# Designing a minibinder around a tyrosine on a PilT loop

A tyrosine sat on a loop of the twitching motility protein PilT from Eubacteriales, and the starting design, a 66-residue helical minibinder, gathered side chains around its ring. All structures and binding effects here came from computation, and none was measured in an experiment.

Target sequence: MIRIILDKEGTGKTKRLIEQANRAALEDGGDIVYIDDNKHHMYELNYKIRFIDTSDFVINDFCVFHGFICGIISENFDISQIYIDDIFKIVKDTMDSFDNFLKDIDDLSKRFNITFTLTLNGDPNTAPEFLKKYVLI

Starting binder: SPYMNRILERMEVLRYFYRKEGGDPEIMEELEKLIERVKEAAKNGASEETIDKFQAELKEIIKRIQ

Modelled complex:
């Protein structure tokens, strides 16, 4: 399942993402991964959550980021949830490439039983049509 | 355990950013004492219960900062 927190910048999306990740860490389940482009929020996450700072790596497009996620999954098949904060800060790429990326991780979600939750800056009232097939929260 | 290393790193990250903000000396002292207790506990191995206790103490410090 792909869940998207879509709202304007500065509306508390990161806080909502962190709260959901921490709640998931308290429930019995698989391993939780949280992906960000910096360490500013790292201390707000429960220690059971694996934090990944993408600034340590070169991620030039969504194709590379998809491969990066495949690498994470292939190293740990017990992952049940992946949280991604501010997707377009992590990856500087086009909306067409983002549409394809969402299809690719939707396939990963189905194959490996992983729930992806990501934040996206935008107006929820004018969301691109391709986003409507995912769970907008 | 990997969990002790993770919580220690998170405490050190908090210390780094809070110090850069010109953090309250009293809160900085409490955070330093907590970091030292976690380092000492890491030498002896820690139960999940002990790690959960450190997590709760960290959360209380974060509330005072915010």
């Amino acid at each position: 399942m792909i869940r998207i927190i879509l709202d304007k910048e500065g509306t508390g999306k990161t806080k909502r993402l962190i709260e959901q990740a921490n709640r998931a860490a308290l429930e019995d389940g698989g391993d939780i991964v949280y992906i960000d482009d910096n360490k500013h929020h790292m201390y707000e996450l429960n220690y059971k959550i694996r934090f990944i700072d993408t600034s340590d790596f070169v991620i030039n497009d969504f194709c590379v980021f998809h491969g990066f996620i495949c690498g994470i999954i292939s190293e740990n098949f017990d992952i049940s949830q992946i949280y991604i904060d501010d997707i377009f800060k992590i990856v500087k790429d086009t909306m067409d490439s983002f549409d394809n990326f969402l299809k690719d991780i939707d396939d990963l979600s189905k194959r490996f039983n992983i729930t992806f939750t990501l934040t996206l800056n935008g107006d929820p009232n004018t969301a691109p049509e391709f986003l409507k097939k995912y769970v907008l929260i | 355990s990997p969990y002790m290393n993770r919580i220690l790193e998170r405490m050190e990250v908090l210390r780094y950013f809070y110090r850069k903000e010109g953090g309250d000396p009293e809160i900085m002292e409490e955070l330093e004492k907590l970091i030292e207790r976690v380092k000492e506990a890491a030498k002896n191995g820690a139960s999940e219960e002990t790690i959960d206790k450190f997590q709760a103490e960290l959360k209380e410090i974060i509330k005072r900062i915010q």

That tyrosine was PilT's Tyr47, in a loop running from Leu45 to Ile49. Just before the loop, a short helix carried Met42 and Tyr43. The binder faced this site with its first and third helices. Each step made a few swaps in the working design, the best binder up to that point.

## Step 1: Arg6 to Trp, Arg10 to Tyr, Glu48 to Lys

Both first-helix arginines hydrogen-bonded to the target loop's backbone, Arg10 through Leu45, Asn46 and Ile49. On the third helix, Glu48 formed a salt bridge with PilT's Lys48. Replacing all three was predicted to weaken binding sharply, and no reliable pose emerged. Aromatic rings probably could not reproduce the arginines' bonds, and the new lysine may have repelled the target's.

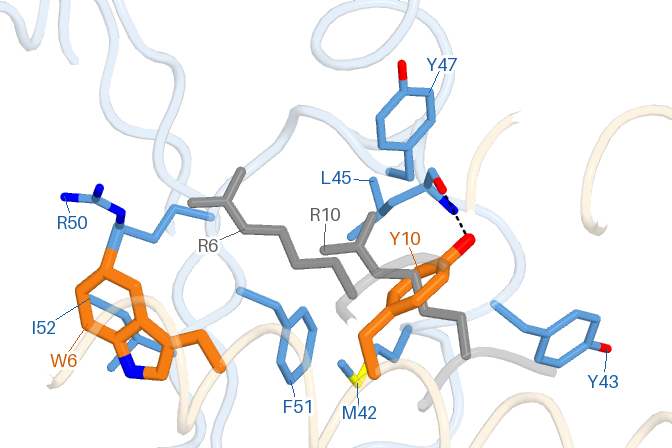
Arg10 to Tyr and Arg6 to Trp near target Met42, Tyr43, Tyr47 and Arg50, with old side chains gray, new ones orange and target residues blue. Throughout, dashed lines are the polar contacts of just the one model drawn; the text counts only contacts that most of the models share.

## Step 2: Phe17 to Tyr, Glu48 to Gln, Gln66 to Phe

Phe17, on the first helix, lay against target Lys39 and His40. Glu48 held its salt bridge, and the terminal Gln66 grazed target Glu44. These swaps were predicted to weaken binding. Tyr17 hydrogen-bonded to PilT's His40, Gln48 did so to Tyr47, and Phe66 reached Tyr43, but those gains may not have repaid the lost charge pair.

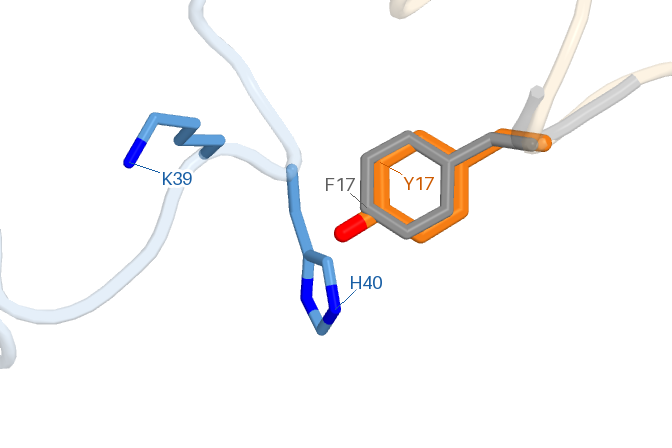
Phe17 to Tyr beside target Lys39 and His40.

## Step 3: Arg6 to Asp, Gln55 to Met

Arg6 and the third helix's Gln55 both hydrogen-bonded to the backbone of target Tyr47, though Arg6 also lay near the like-charged target Arg50. The prediction was weaker binding. Asp6 hardly reached the target, and Met55 kept only packing against Tyr47. Those backbone bonds were probably worth more than relief from the repulsion.

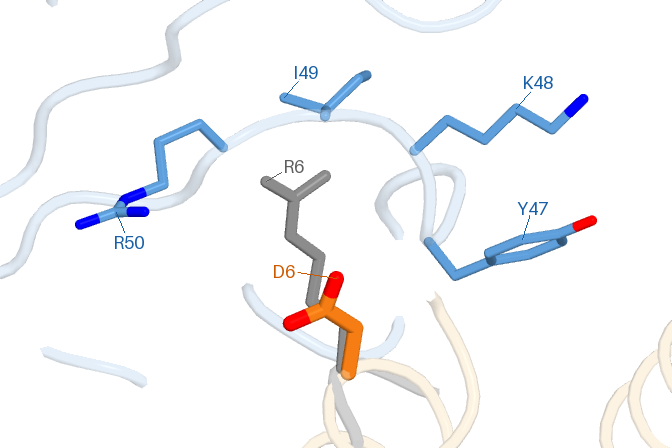
Arg6 to Asp beside target Tyr47, Lys48, Ile49 and Arg50.

## Step 4: Arg10 to Tyr, Val13 to Ile, Phe17 to Val

Along the first helix, Arg10 gripped the target loop, Val13 touched target Lys39 and Met42, and Phe17 met Lys39 and His40. Predicted binding weakened greatly, with no dependable placement for the binder. As in step 1, losing Arg10 was a suspect, though it was not isolated.

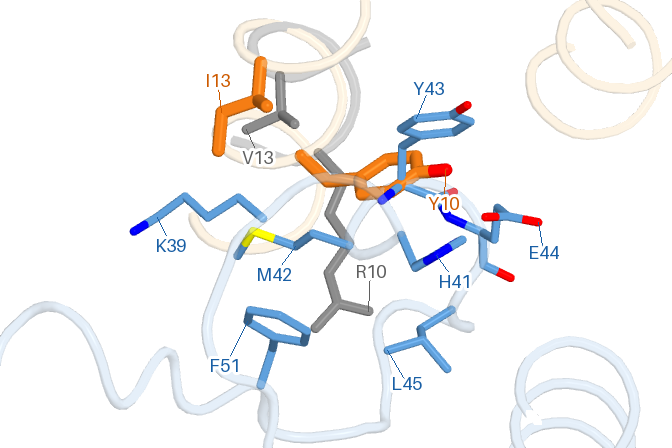
Arg10 to Tyr and Val13 to Ile, overlaid on the earlier pose, near target Lys39, Met42, Tyr43 and Leu45.

## Step 5: Arg10 to Lys, Leu14 to Ile

Besides bonding to the loop, Arg10 leaned on target Tyr43, as did Leu14 one turn along. These conservative swaps were predicted to weaken binding severely, and the pose became uncertain. Lysine kept the charge but lacked arginine's flat guanidinium group, which can donate hydrogen bonds in several directions. Isoleucine's different branching may also have contributed.

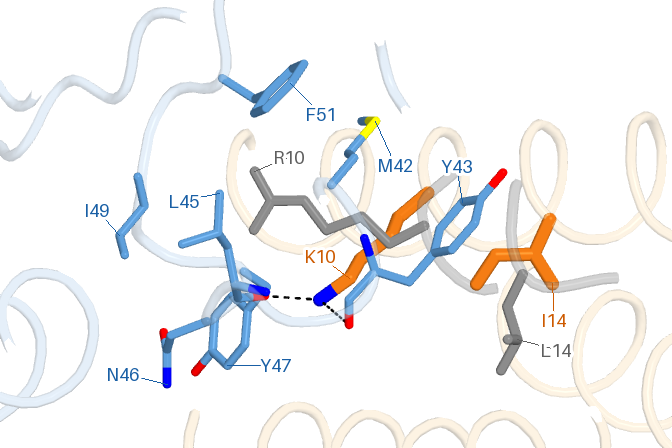
Arg10 to Lys and Leu14 to Ile near target Met42, Tyr43, Leu45, Asn46 and Ile49.

## Step 6: Val13 to Leu, Phe17 to Leu

Val13 rested on target Lys39 and Met42, and Phe17 on Lys39 and His40. The two leucines were predicted to strengthen binding and entered the working design. Leu13 kept valine's partners, while Leu17 turned to target Tyr43. Better nonpolar cover of that ring, along with leucine's preference for helices, may have outweighed some contacts lost at the target loop.

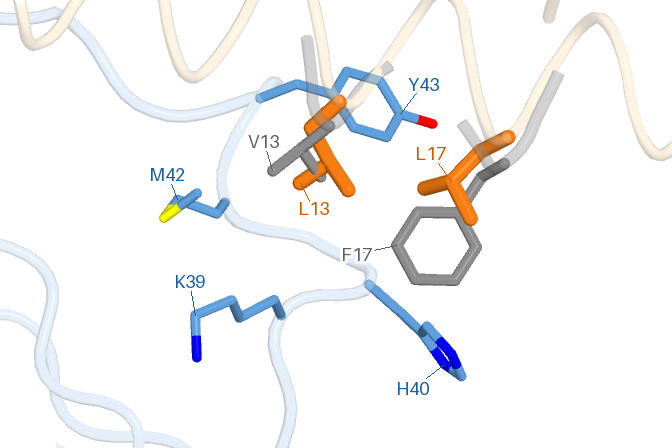
Val13 to Leu and Phe17 to Leu beside target Lys39, His40, Met42 and Tyr43.

## Step 7: Ile51 to Tyr, Ile62 to Asn

On the third helix, Ile51 pressed against target Tyr47 and Ile62 against Tyr43. This pair was predicted to weaken binding substantially. Both replacements kept their partners, but binder Glu9 and Leu13 left target Met42, and Arg10 lost its bond to Asn46 while gaining one to Tyr43. The bulkier ring or the polar asparagine may have shifted the fit.

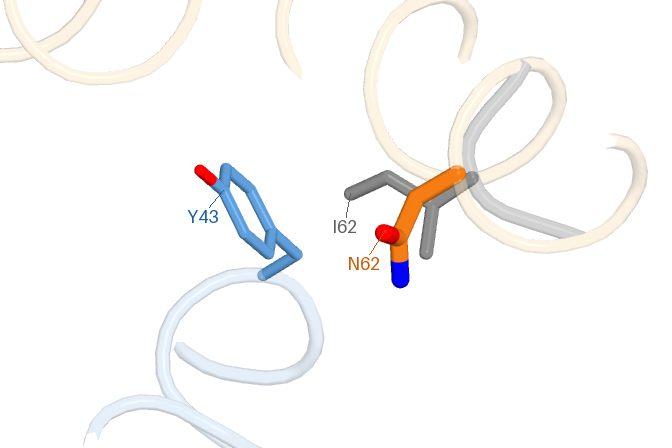
Ile62 to Asn beside target Tyr43, with the old binder overlaid on the new pose.

## Step 8: Glu9 to Gln, Ile51 to Val

Glu9, on the first helix, lay against target Met42, while Ile51 met Tyr47. A large weakening of binding was predicted. Gln9 made no lasting contact, Val51 still touched Tyr47, and binder Gln55 slipped off target Asn46. Packing probably loosened, though such modest changes did not fully explain the size of the drop.

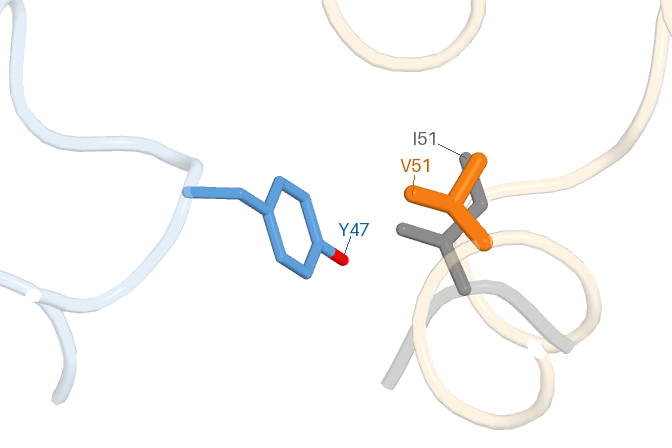
Ile51 to Val beside target Tyr47.

## Step 9: Leu14 to Phe, Glu48 to Lys, Leu58 to Gln

Leu14 sat against target Tyr43, which the third helix's Leu58 only brushed. Glu48 now lay at the fringe of target Tyr47 and Lys48. The swaps were predicted to weaken binding markedly, leaving no trustworthy pose. Crowding by Phe14 and repulsion between the two lysines were both plausible causes.

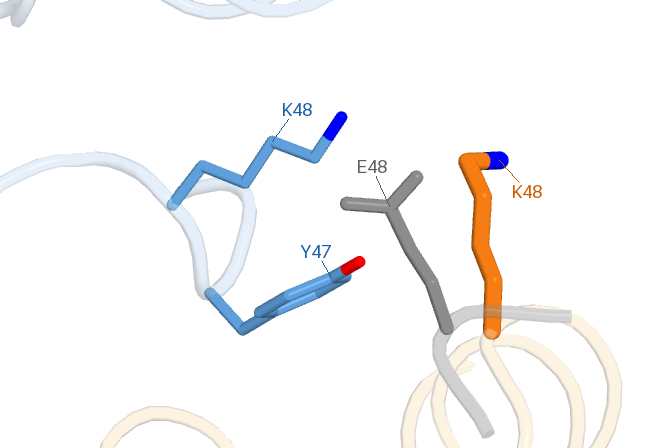
Glu48 to Lys near target Tyr47 and Lys48.

## Step 10: Asn5 to Asp, Ile51 to Leu

Asn5, early in the first helix, had no regular target partner, while Ile51 touched target Tyr47. Stronger binding was predicted, and both swaps were carried forward. Leu51 still met Tyr47 and Asp5 stayed clear of the target, so the contacts did not explain the gain. Leucine may have fitted the ring better, or aspartate may have steadied the helix's positive end.

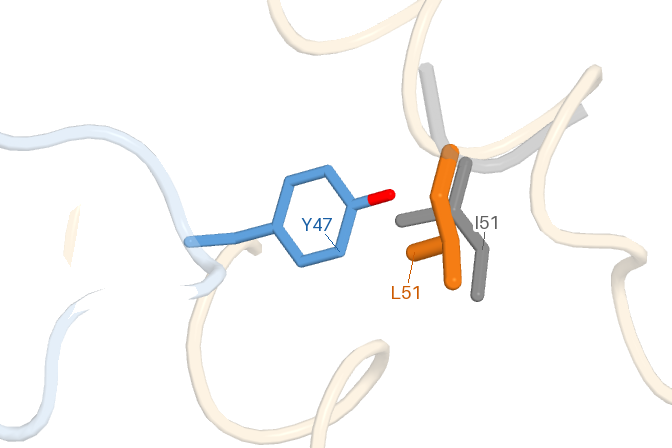
Ile51 to Leu beside target Tyr47.

## Step 11: Glu9 to Leu, Leu13 to Arg

Both original residues touched target Met42, and Leu13 also reached Lys39 and Tyr43. Binding was predicted to weaken steeply, and the binder found no convincing position. Arg13 would have brought positive charge to a largely nonpolar patch near PilT's Lys39, just as Glu9's negative charge disappeared.

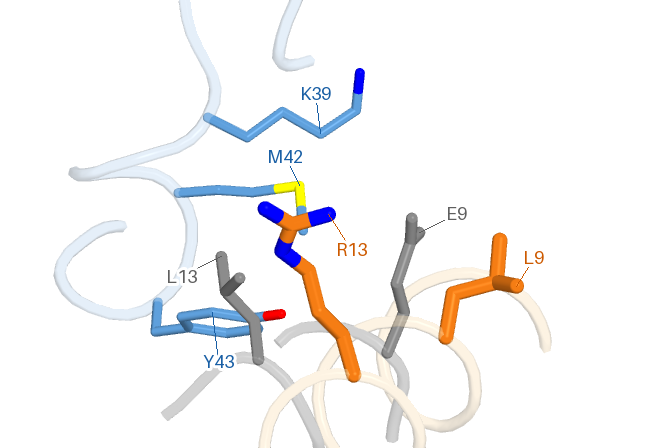
Leu13 to Arg and Glu9 to Leu near target Lys39, Met42 and Tyr43.

## Step 12: Glu9 to Lys, Asp52 to Tyr, Leu58 to Met

Glu9 touched target Met42, the third helix's Asp52 hydrogen-bonded to Tyr47, and Leu58 skimmed Tyr43. The prediction was much weaker binding, with the pose unresolved. Giving up two acids may have been costly at this lysine-flanked site, and Tyr52 may have been too large to keep aspartate's bond.

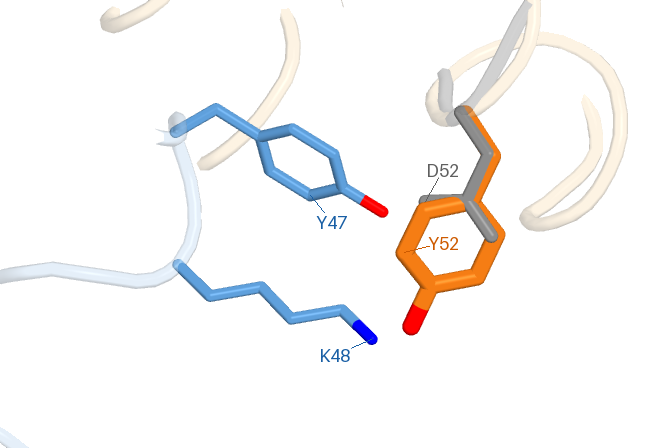
Asp52 to Tyr, overlaid on the earlier pose, near target Tyr47 and Lys48.

## Step 13: Arg10 to Leu, Leu17 to Tyr, Asp52 to Glu

Arg10 bonded to the target loop's backbone, Leu17 covered target Tyr43, and Asp52 bonded to Tyr47. Together the swaps were predicted to weaken binding heavily, and no credible complex formed. Leucine's side chain cannot donate hydrogen bonds, making position 10 the likeliest cause.

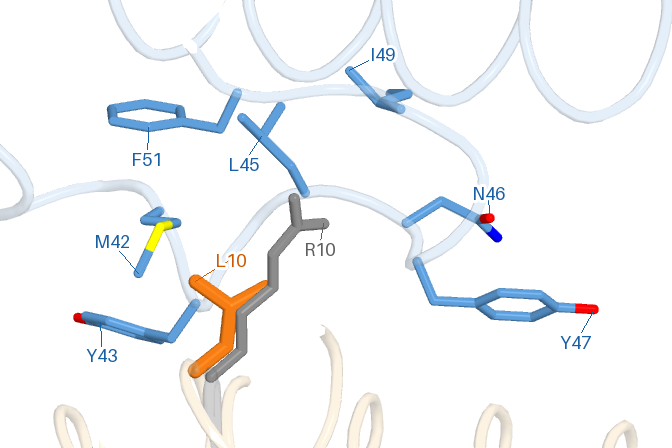
Arg10 to Leu, overlaid on the earlier pose, near target Met42, Tyr43, Leu45, Asn46 and Ile49.

## Step 14: Tyr16 to Lys, Leu31 to Ile, Leu58 to His

Neither Tyr16 on the first helix nor Leu31 on the second had a steady target partner, and Leu58 only grazed target Tyr43. The trio was predicted to strengthen binding and joined the working design. His58 hydrogen-bonded to the backbone of Tyr43, a plausible source of the gain. Lys16 and Ile31 stayed off the interface but could have helped indirectly.

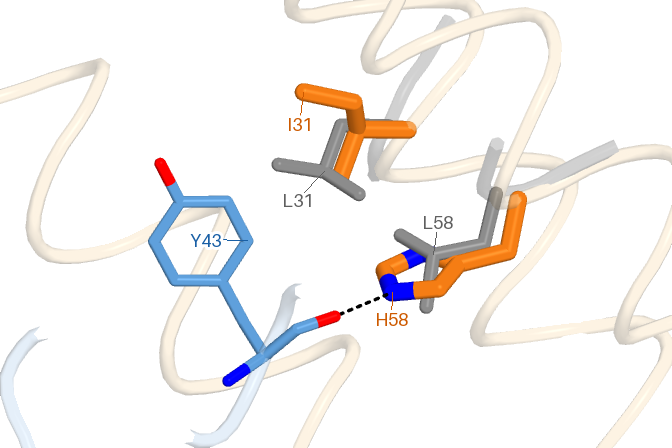
Leu58 to His and Leu31 to Ile, shown with target Tyr43.

## Step 15: Arg10 to Ile, Leu14 to Gly, Asp52 to Glu

Arg10 held the target loop and Leu14 met target Tyr43, while Asp52 bonded to Tyr47 and now paired with Lys48. Predicted binding weakened considerably. Ile10 touched both target tyrosines without bonding to the loop, and Gly14 scarcely reached Tyr43. Glu52 kept the salt bridge but not the bond to Tyr47. Binder Arg6 and His58 also lost their backbone bonds, suggesting a wider loosening.

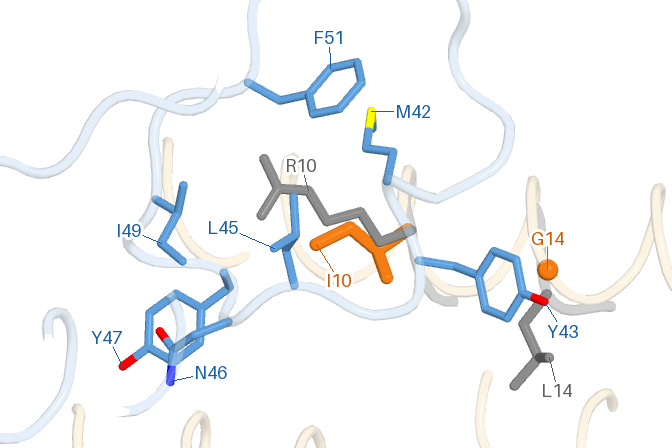
Arg10 to Ile and Leu14 to Gly near target Met42, Tyr43, Leu45, Tyr47 and Ile49.

## Step 16: Arg10 to Gln, Leu13 to Val, His58 to Phe

Arg10 and His58 both bonded to target backbone, and Leu13 spanned target Met42 and Tyr43. These swaps were predicted to weaken binding by a wide margin. Gln10 kept the bond to PilT's Leu45 but not those to Asn46 and Ile49. Val13 touched only Lys39, and Phe58 merely leaned on Tyr43. Lost hydrogen bonds and thinner packing probably added up.

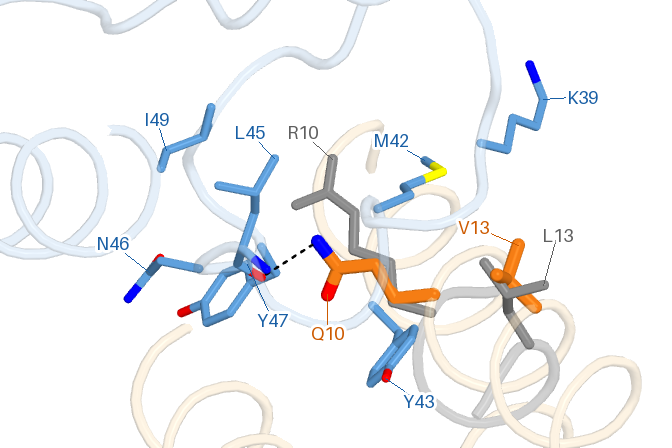
Arg10 to Gln and Leu13 to Val near target Lys39, Met42, Tyr43, Leu45, Asn46 and Ile49.

## The final design

The best design came from step 14 and carried Asp5, Leu13, Lys16, Leu17, Ile31, Leu51 and His58. Its interface was modelled with confidence, and it was predicted to bind far more strongly than the starting binder.

Final binder: SPYMDRILERMELLRKLYRKEGGDPEIMEEIEKLIERVKEAAKNGASEETLDKFQAEHKEIIKRIQ

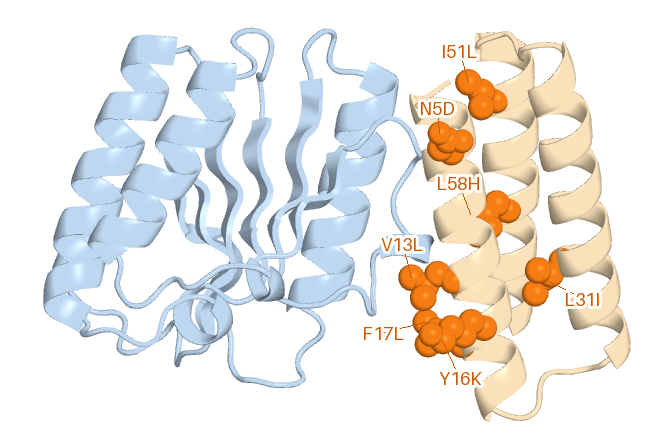
The final complex, with the target pale blue, the binder pale orange and side chains that differ from the start as orange spheres.

## What this site wanted from a binder

No swap was tested alone, so these preferences were inferences. Above all, the predictions favored arginine at binder position 10, bonding to the backbone of target Leu45, Asn46 and Ile49. Every variant replacing it, even with lysine, was predicted to bind far more weakly. Binder Arg6, Gln55 and His58 extended this use of polar side chains against target backbone.

Around the target's side chains, the predictions favored medium-sized nonpolar partners: binder Leu13, Leu14, Leu17 and Ile62 on Tyr43, and Ile7 and Leu51 on Tyr47. They also favored keeping the binder's acids, with Glu9 against target Met42, Glu48 and Asp52 paired with target Lys48, and Asp52 bonded to Tyr47.

The changes to avoid, by these predictions, were trading backbone hydrogen bonds for packing alone, putting larger rings or shorter side chains at positions 14 and 51, and introducing positive charge at 9, 13 or 48.